# Mutating a minibinder against a BrnT family toxin

The starting design is a 92-residue minibinder that lays one strand alongside a strand of its target, a bacterial BrnT family toxin. All structures and binding effects described here are computed, not measured in a laboratory.

Target sequence: MITYDETKRLANLQNHQIDFVGCEAIFDGFTLTREDRRTAYGELRFQTLGVWNGVVVFIVHTPRGDDDHIISIRKAEKHEERIYWQARNR

Starting design: QSVLYFEAEVEEDGETKEVSVELTEELEEELKEELGVESLDDLEVKVLDVDKDDAIVKIKPKDNDDESKNLYALMIVDLEKKTADFQVYRAN

Target residues are always labelled as such; all others belong to the binder. On strand 6, R90 and N92 make backbone hydrogen bonds with target T33 and T31, respectively. Nearby, Q87 hydrogen-bonds to target R34, Y89 lies against target L32 and R34, and A91 meets target F30.

Along a target helix, I56 and I76 touch target I83, while D49, D51 and D54 form salt bridges with target R82. Elsewhere, E34 pairs with target R37.

Each step mutates the incumbent, the best design so far, and is judged against it.

## Step 1: D49V+D51S

Computed binding goes down with D49V+D51S. D49 on strand 3 and D51 in a loop both paired with target R82, and their neutral replacements leave the binder without a reliable placement. Lost charge attraction is a plausible cause, though the mutations cannot be judged separately.

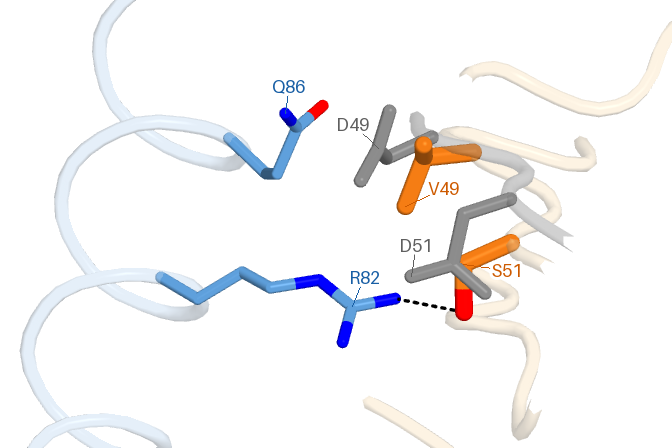
D49V+D51S beside target R82 and Q86, with old side chains gray, new ones orange and target residues blue. In every panel, a dashed line is a polar contact in that particular model; the text goes by what most predictions agree on, which may be fewer bonds.

## Step 2: V50A

V50A is expected to reduce affinity. This strand 3 valine only grazed target R82, yet the binding geometry becomes uncertain with alanine. Valine favors strands and may help position the neighboring aspartates.

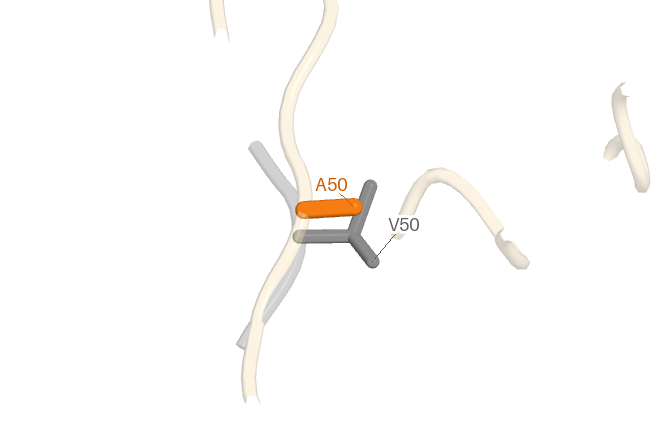
V50A, with no target residue near enough to draw.

## Step 3: I76M

Predicted affinity is higher with I76M, and this variant becomes the incumbent. The strand 5 isoleucine touched target I83, whereas methionine makes no consistent contact. However, I56 now reaches target Q86 and Y89 reaches target I83, so the benefit may come from the interface settling differently.

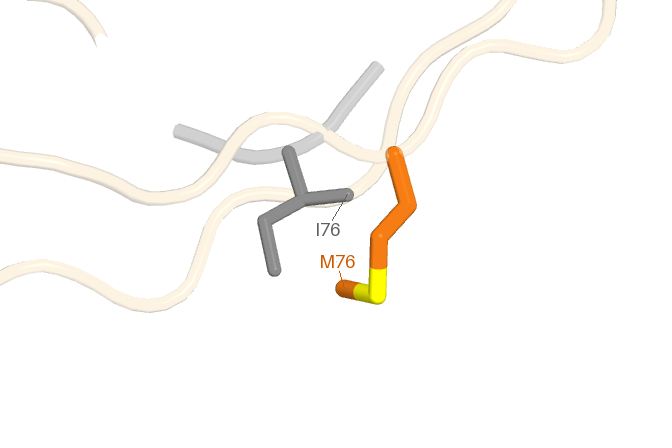
I76M, with the old binder overlaid on the new pose.

## Step 4: Y89L

Computed binding falls sharply with Y89L. In the incumbent, this strand 6 tyrosine rests against target L32, T33, R34, L49 and I83. Leucine only skims target L32, T33 and R34, suggesting that hydrophobicity cannot substitute for the ring's reach and broad face.

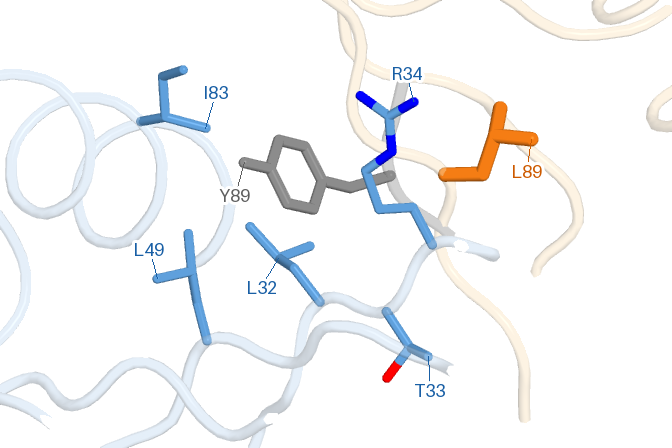
Y89L among target L32, T33, R34, L49 and I83.

## Step 5: R90P

R90P is predicted to be very harmful. The backbone of R90 bonded to that of target T33, and the variant has no dependable binding mode. Proline lacks an amide hydrogen and fits strands poorly, so it probably disrupts the pairing.

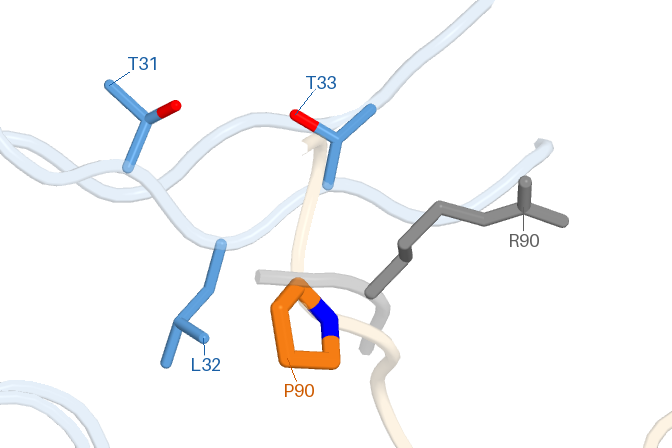
R90P opposite target T31, L32 and T33.

## Step 6: A73F

Predicted affinity is lower with A73F. Alanine on strand 5 lightly touched target I83, while phenylalanine finds no lasting partner. Neighboring L74 gains contacts with target L32 and A87, so the contacts do not readily explain the decline.

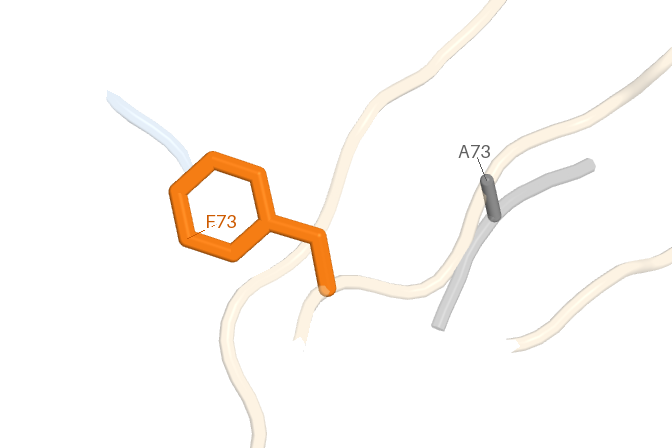
A73F, with the old binder superimposed on the new pose.

## Step 7: L27M

L27M is expected to enhance affinity and joins I76M in the incumbent. Neither side chain at this helix 1 position steadily contacts the target. L74 gains contact with target I83 as Y89 loses it, hinting at an indirect effect through the binder's own packing.

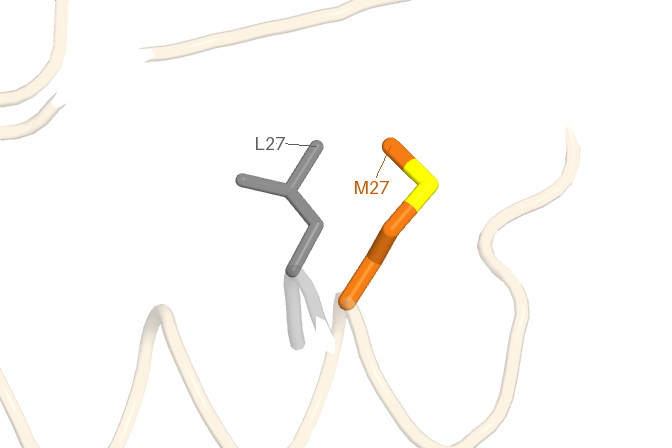
L27M, with the old binder laid over the new pose.

## Step 8: Y89A+N92S

With Y89A+N92S, computed binding drops steeply. Y89 covered target L32, T33 and R34, N92 bonded to the backbone of target T31, and the variant cannot be placed reliably. Step 4 makes the missing ring the likelier cause, but N92S may contribute.

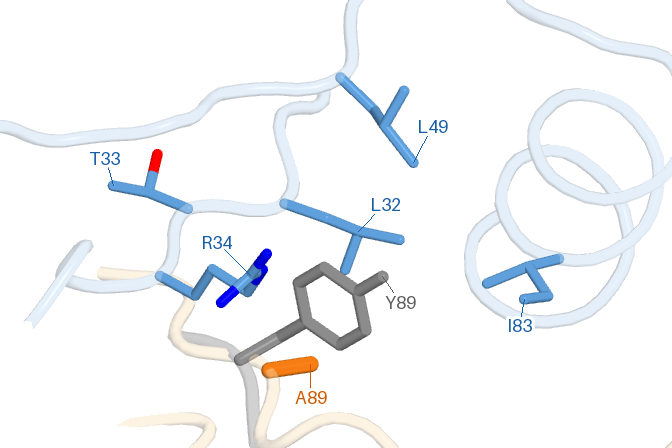
Y89A overlaid on the earlier pose, beside target L32, T33, R34, L49 and I83.

## Step 9: M76I

The reversion M76I is predicted to be harmless but brings no gain, so the incumbent keeps methionine. With L27M present, M76 does touch target I83, and isoleucine does likewise. Methionine's earlier advantage apparently depended on the surrounding sequence.

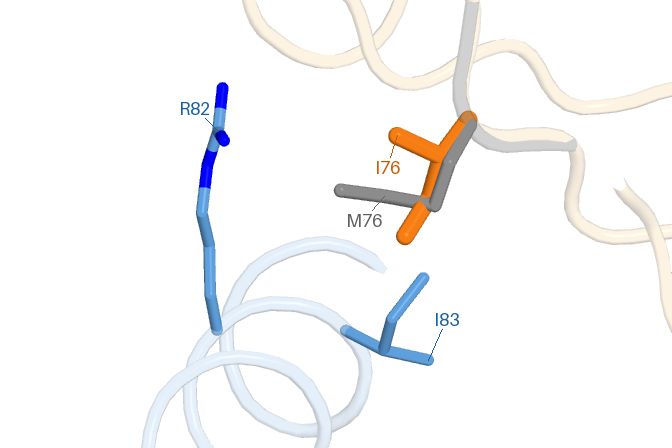
M76I near target R82 and I83.

## Step 10: D49G+Q87K

Predicted affinity is essentially unchanged by D49G+Q87K, which is not carried forward. Glycine gives up the salt bridge to target R82 but makes a backbone hydrogen bond to target Q86. Lysine stays against target R34 without glutamine's hydrogen bond. L74 also gains contact with target A87, and M76 with target H79, so gains and losses may cancel.

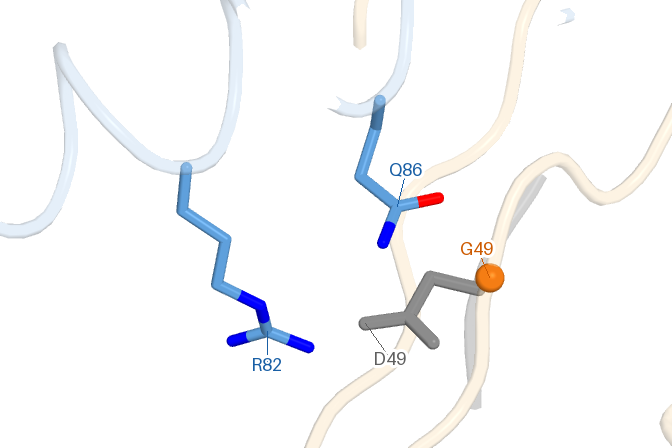
D49G beside target R82 and Q86.

## Step 11: L40V

L40V lowers predicted affinity. This loop position has no consistent target contact before or after. Elsewhere, M76 leaves target I83 and Q87 loses its hydrogen bond to target R34, while Y72 and Y89 gain contacts. These mixed shifts offer no clear explanation.

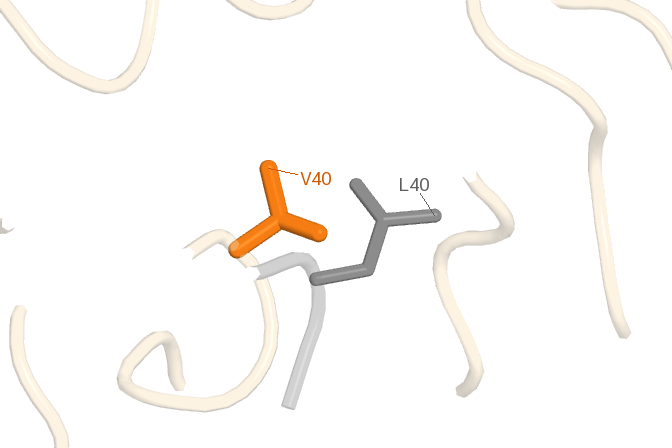
L40V, with no target residue within drawing distance.

## Step 12: M76W

M76W is predicted to be harmful. Methionine's contact with target I83 disappears, and tryptophan establishes no steady replacement. Since both isoleucine and methionine are accommodated here, the rigid indole ring may be too bulky.

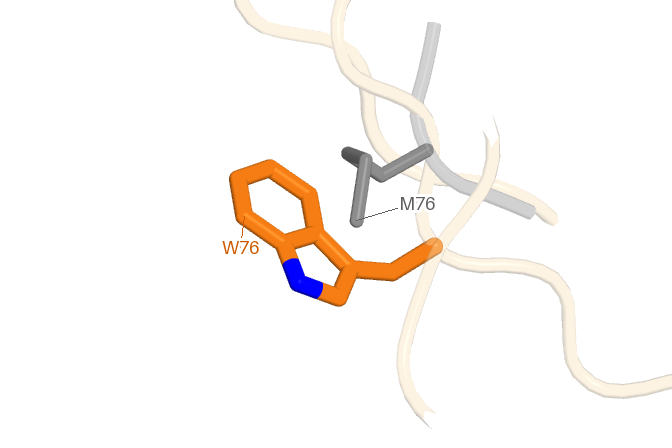
M76W, with the old binder overlaid on the new pose.

## Step 13: V47E

V47E is expected to reduce affinity greatly. Both side chains at this strand 3 position merely brush target R90, so the contacts leave the loss unexplained. Replacing a hydrophobic residue with a charged one might disturb the binder's fold.

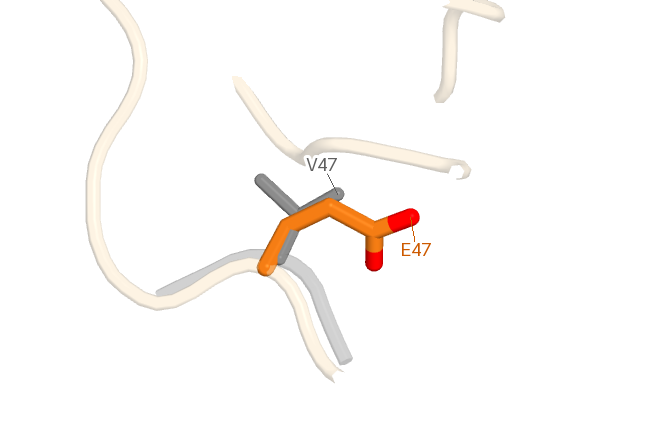
V47E, with no target residue close enough to show.

## Step 14: I56E+R90P

Predicted affinity is far lower for I56E+R90P. On strand 4, I56 nestled against target R82, I83 and Q86, while R90 paired with target T33; now no convincing bound arrangement emerges. R90P alone caused a large drop, so this step says little about glutamate at position 56.

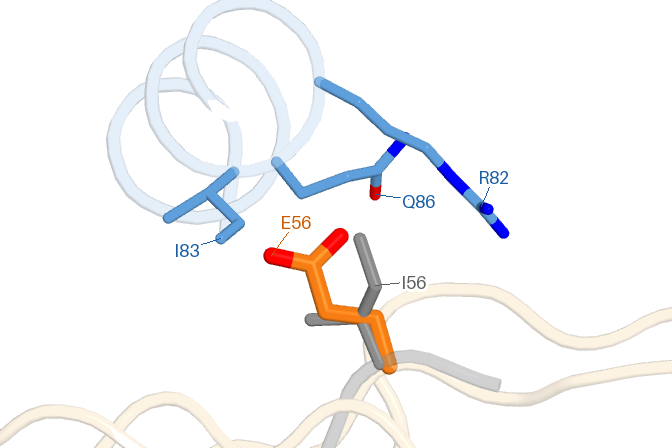
I56E superimposed on the earlier pose, near target R82, I83 and Q86.

## Step 15: E34R+A91L

Computed binding declines with E34R+A91L. On helix 1, the salt bridge to target R37 gives way to neighboring positive charges. Leucine at 91 retains contact with target F30 and adds target L32, but Y72 loses target L32 and L74 loses target I83. Repulsion, crowding or both could be responsible.

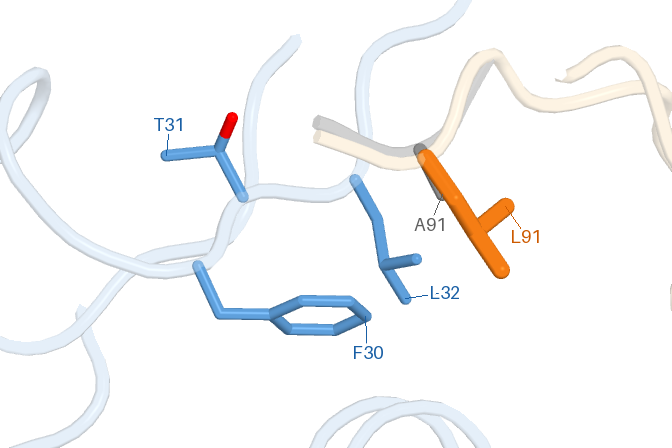
A91L next to target F30, T31 and L32.

## Step 16: Y89S

Y89S sends computed binding far down. Serine hardly reaches target L32, T33 and R34, where the ring lay, and L74 loses contact with target I83. Together with Y89L, this suggests that neither a hydroxyl nor an aliphatic group replaces the aromatic surface.

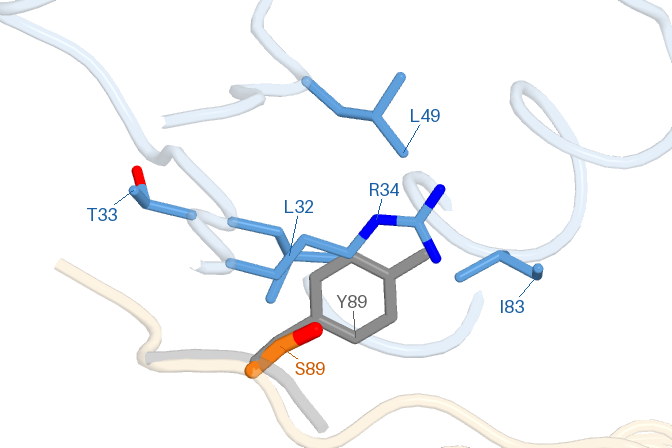
Y89S among target L32, T33, R34, L49 and I83.

## Step 17: D54Y+V88E

The pair D54Y+V88E is predicted to be severely harmful. D54 on strand 4 formed a salt bridge with target R82, and V88 on strand 6 made glancing contact with target T33 and R34. The variant's placement is uncertain, perhaps because of the lost bridge, a destabilized pairing strand, or both.

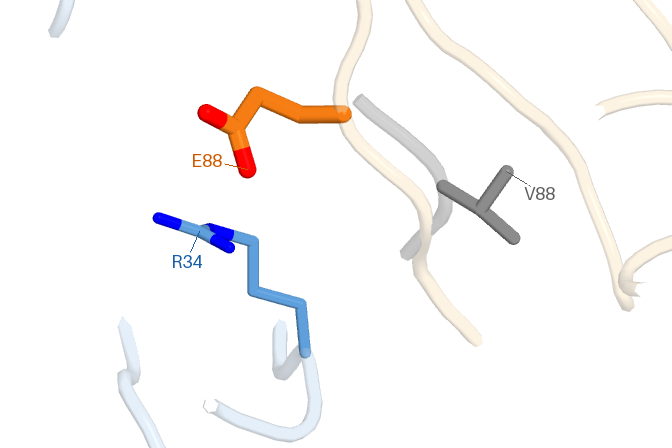
V88E laid over the earlier pose, beside target R34.

## Step 18: M76I+A84G

Computed binding goes up with M76I+A84G, and both mutations enter the incumbent. Position 76 touches target I83 before and after, while position 84 on strand 6 has no steady target contact either way. M76I alone was neutral in step 9, which points to A84G, at least in this combination. The contacts do not reveal why.

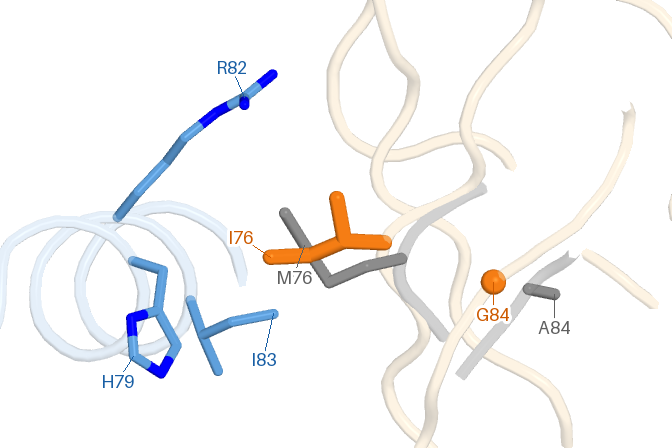
M76I+A84G with target H79, R82 and I83.

## The resulting design

The best design overall is L27M+A84G, with position 76 back to its original isoleucine. Its predicted affinity is far higher than that of the start, and its interface is modelled with confidence.

Final design: QSVLYFEAEVEEDGETKEVSVELTEEMEEELKEELGVESLDDLEVKVLDVDKDDAIVKIKPKDNDDESKNLYALMIVDLEKKTGDFQVYRAN

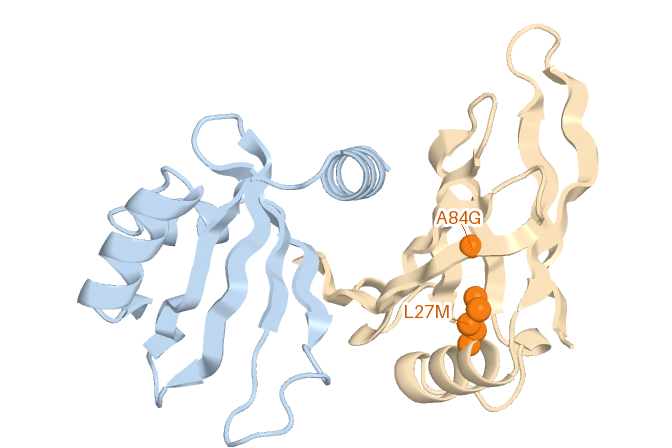
The whole final complex, with the target pale blue, the binder pale orange and side chains that differ from the start as orange spheres.

## What this target wants from a binder

The predictions favor an intact strand 6, with the backbones of R90 and N92 paired to target T33 and T31, and a tyrosine at 89 spanning target L32, T33, R34 and I83. They also favor medium-sized hydrophobic side chains at 56, 74 and 76 around target I83.

Acidic residues suit the target's arginines: D49, D51 and D54 face target R82, while E34, joined by E30 in the final model, faces target R37. The D49 bridge appears dispensable, at least alongside Q87K. Methionine at 27 and glycine at 84 seem to help indirectly.

The predictions argue against proline at 90, smaller nonaromatic residues at 89, bulky rings at 73 or 76, glutamate at 47, and trimming L40 or V50.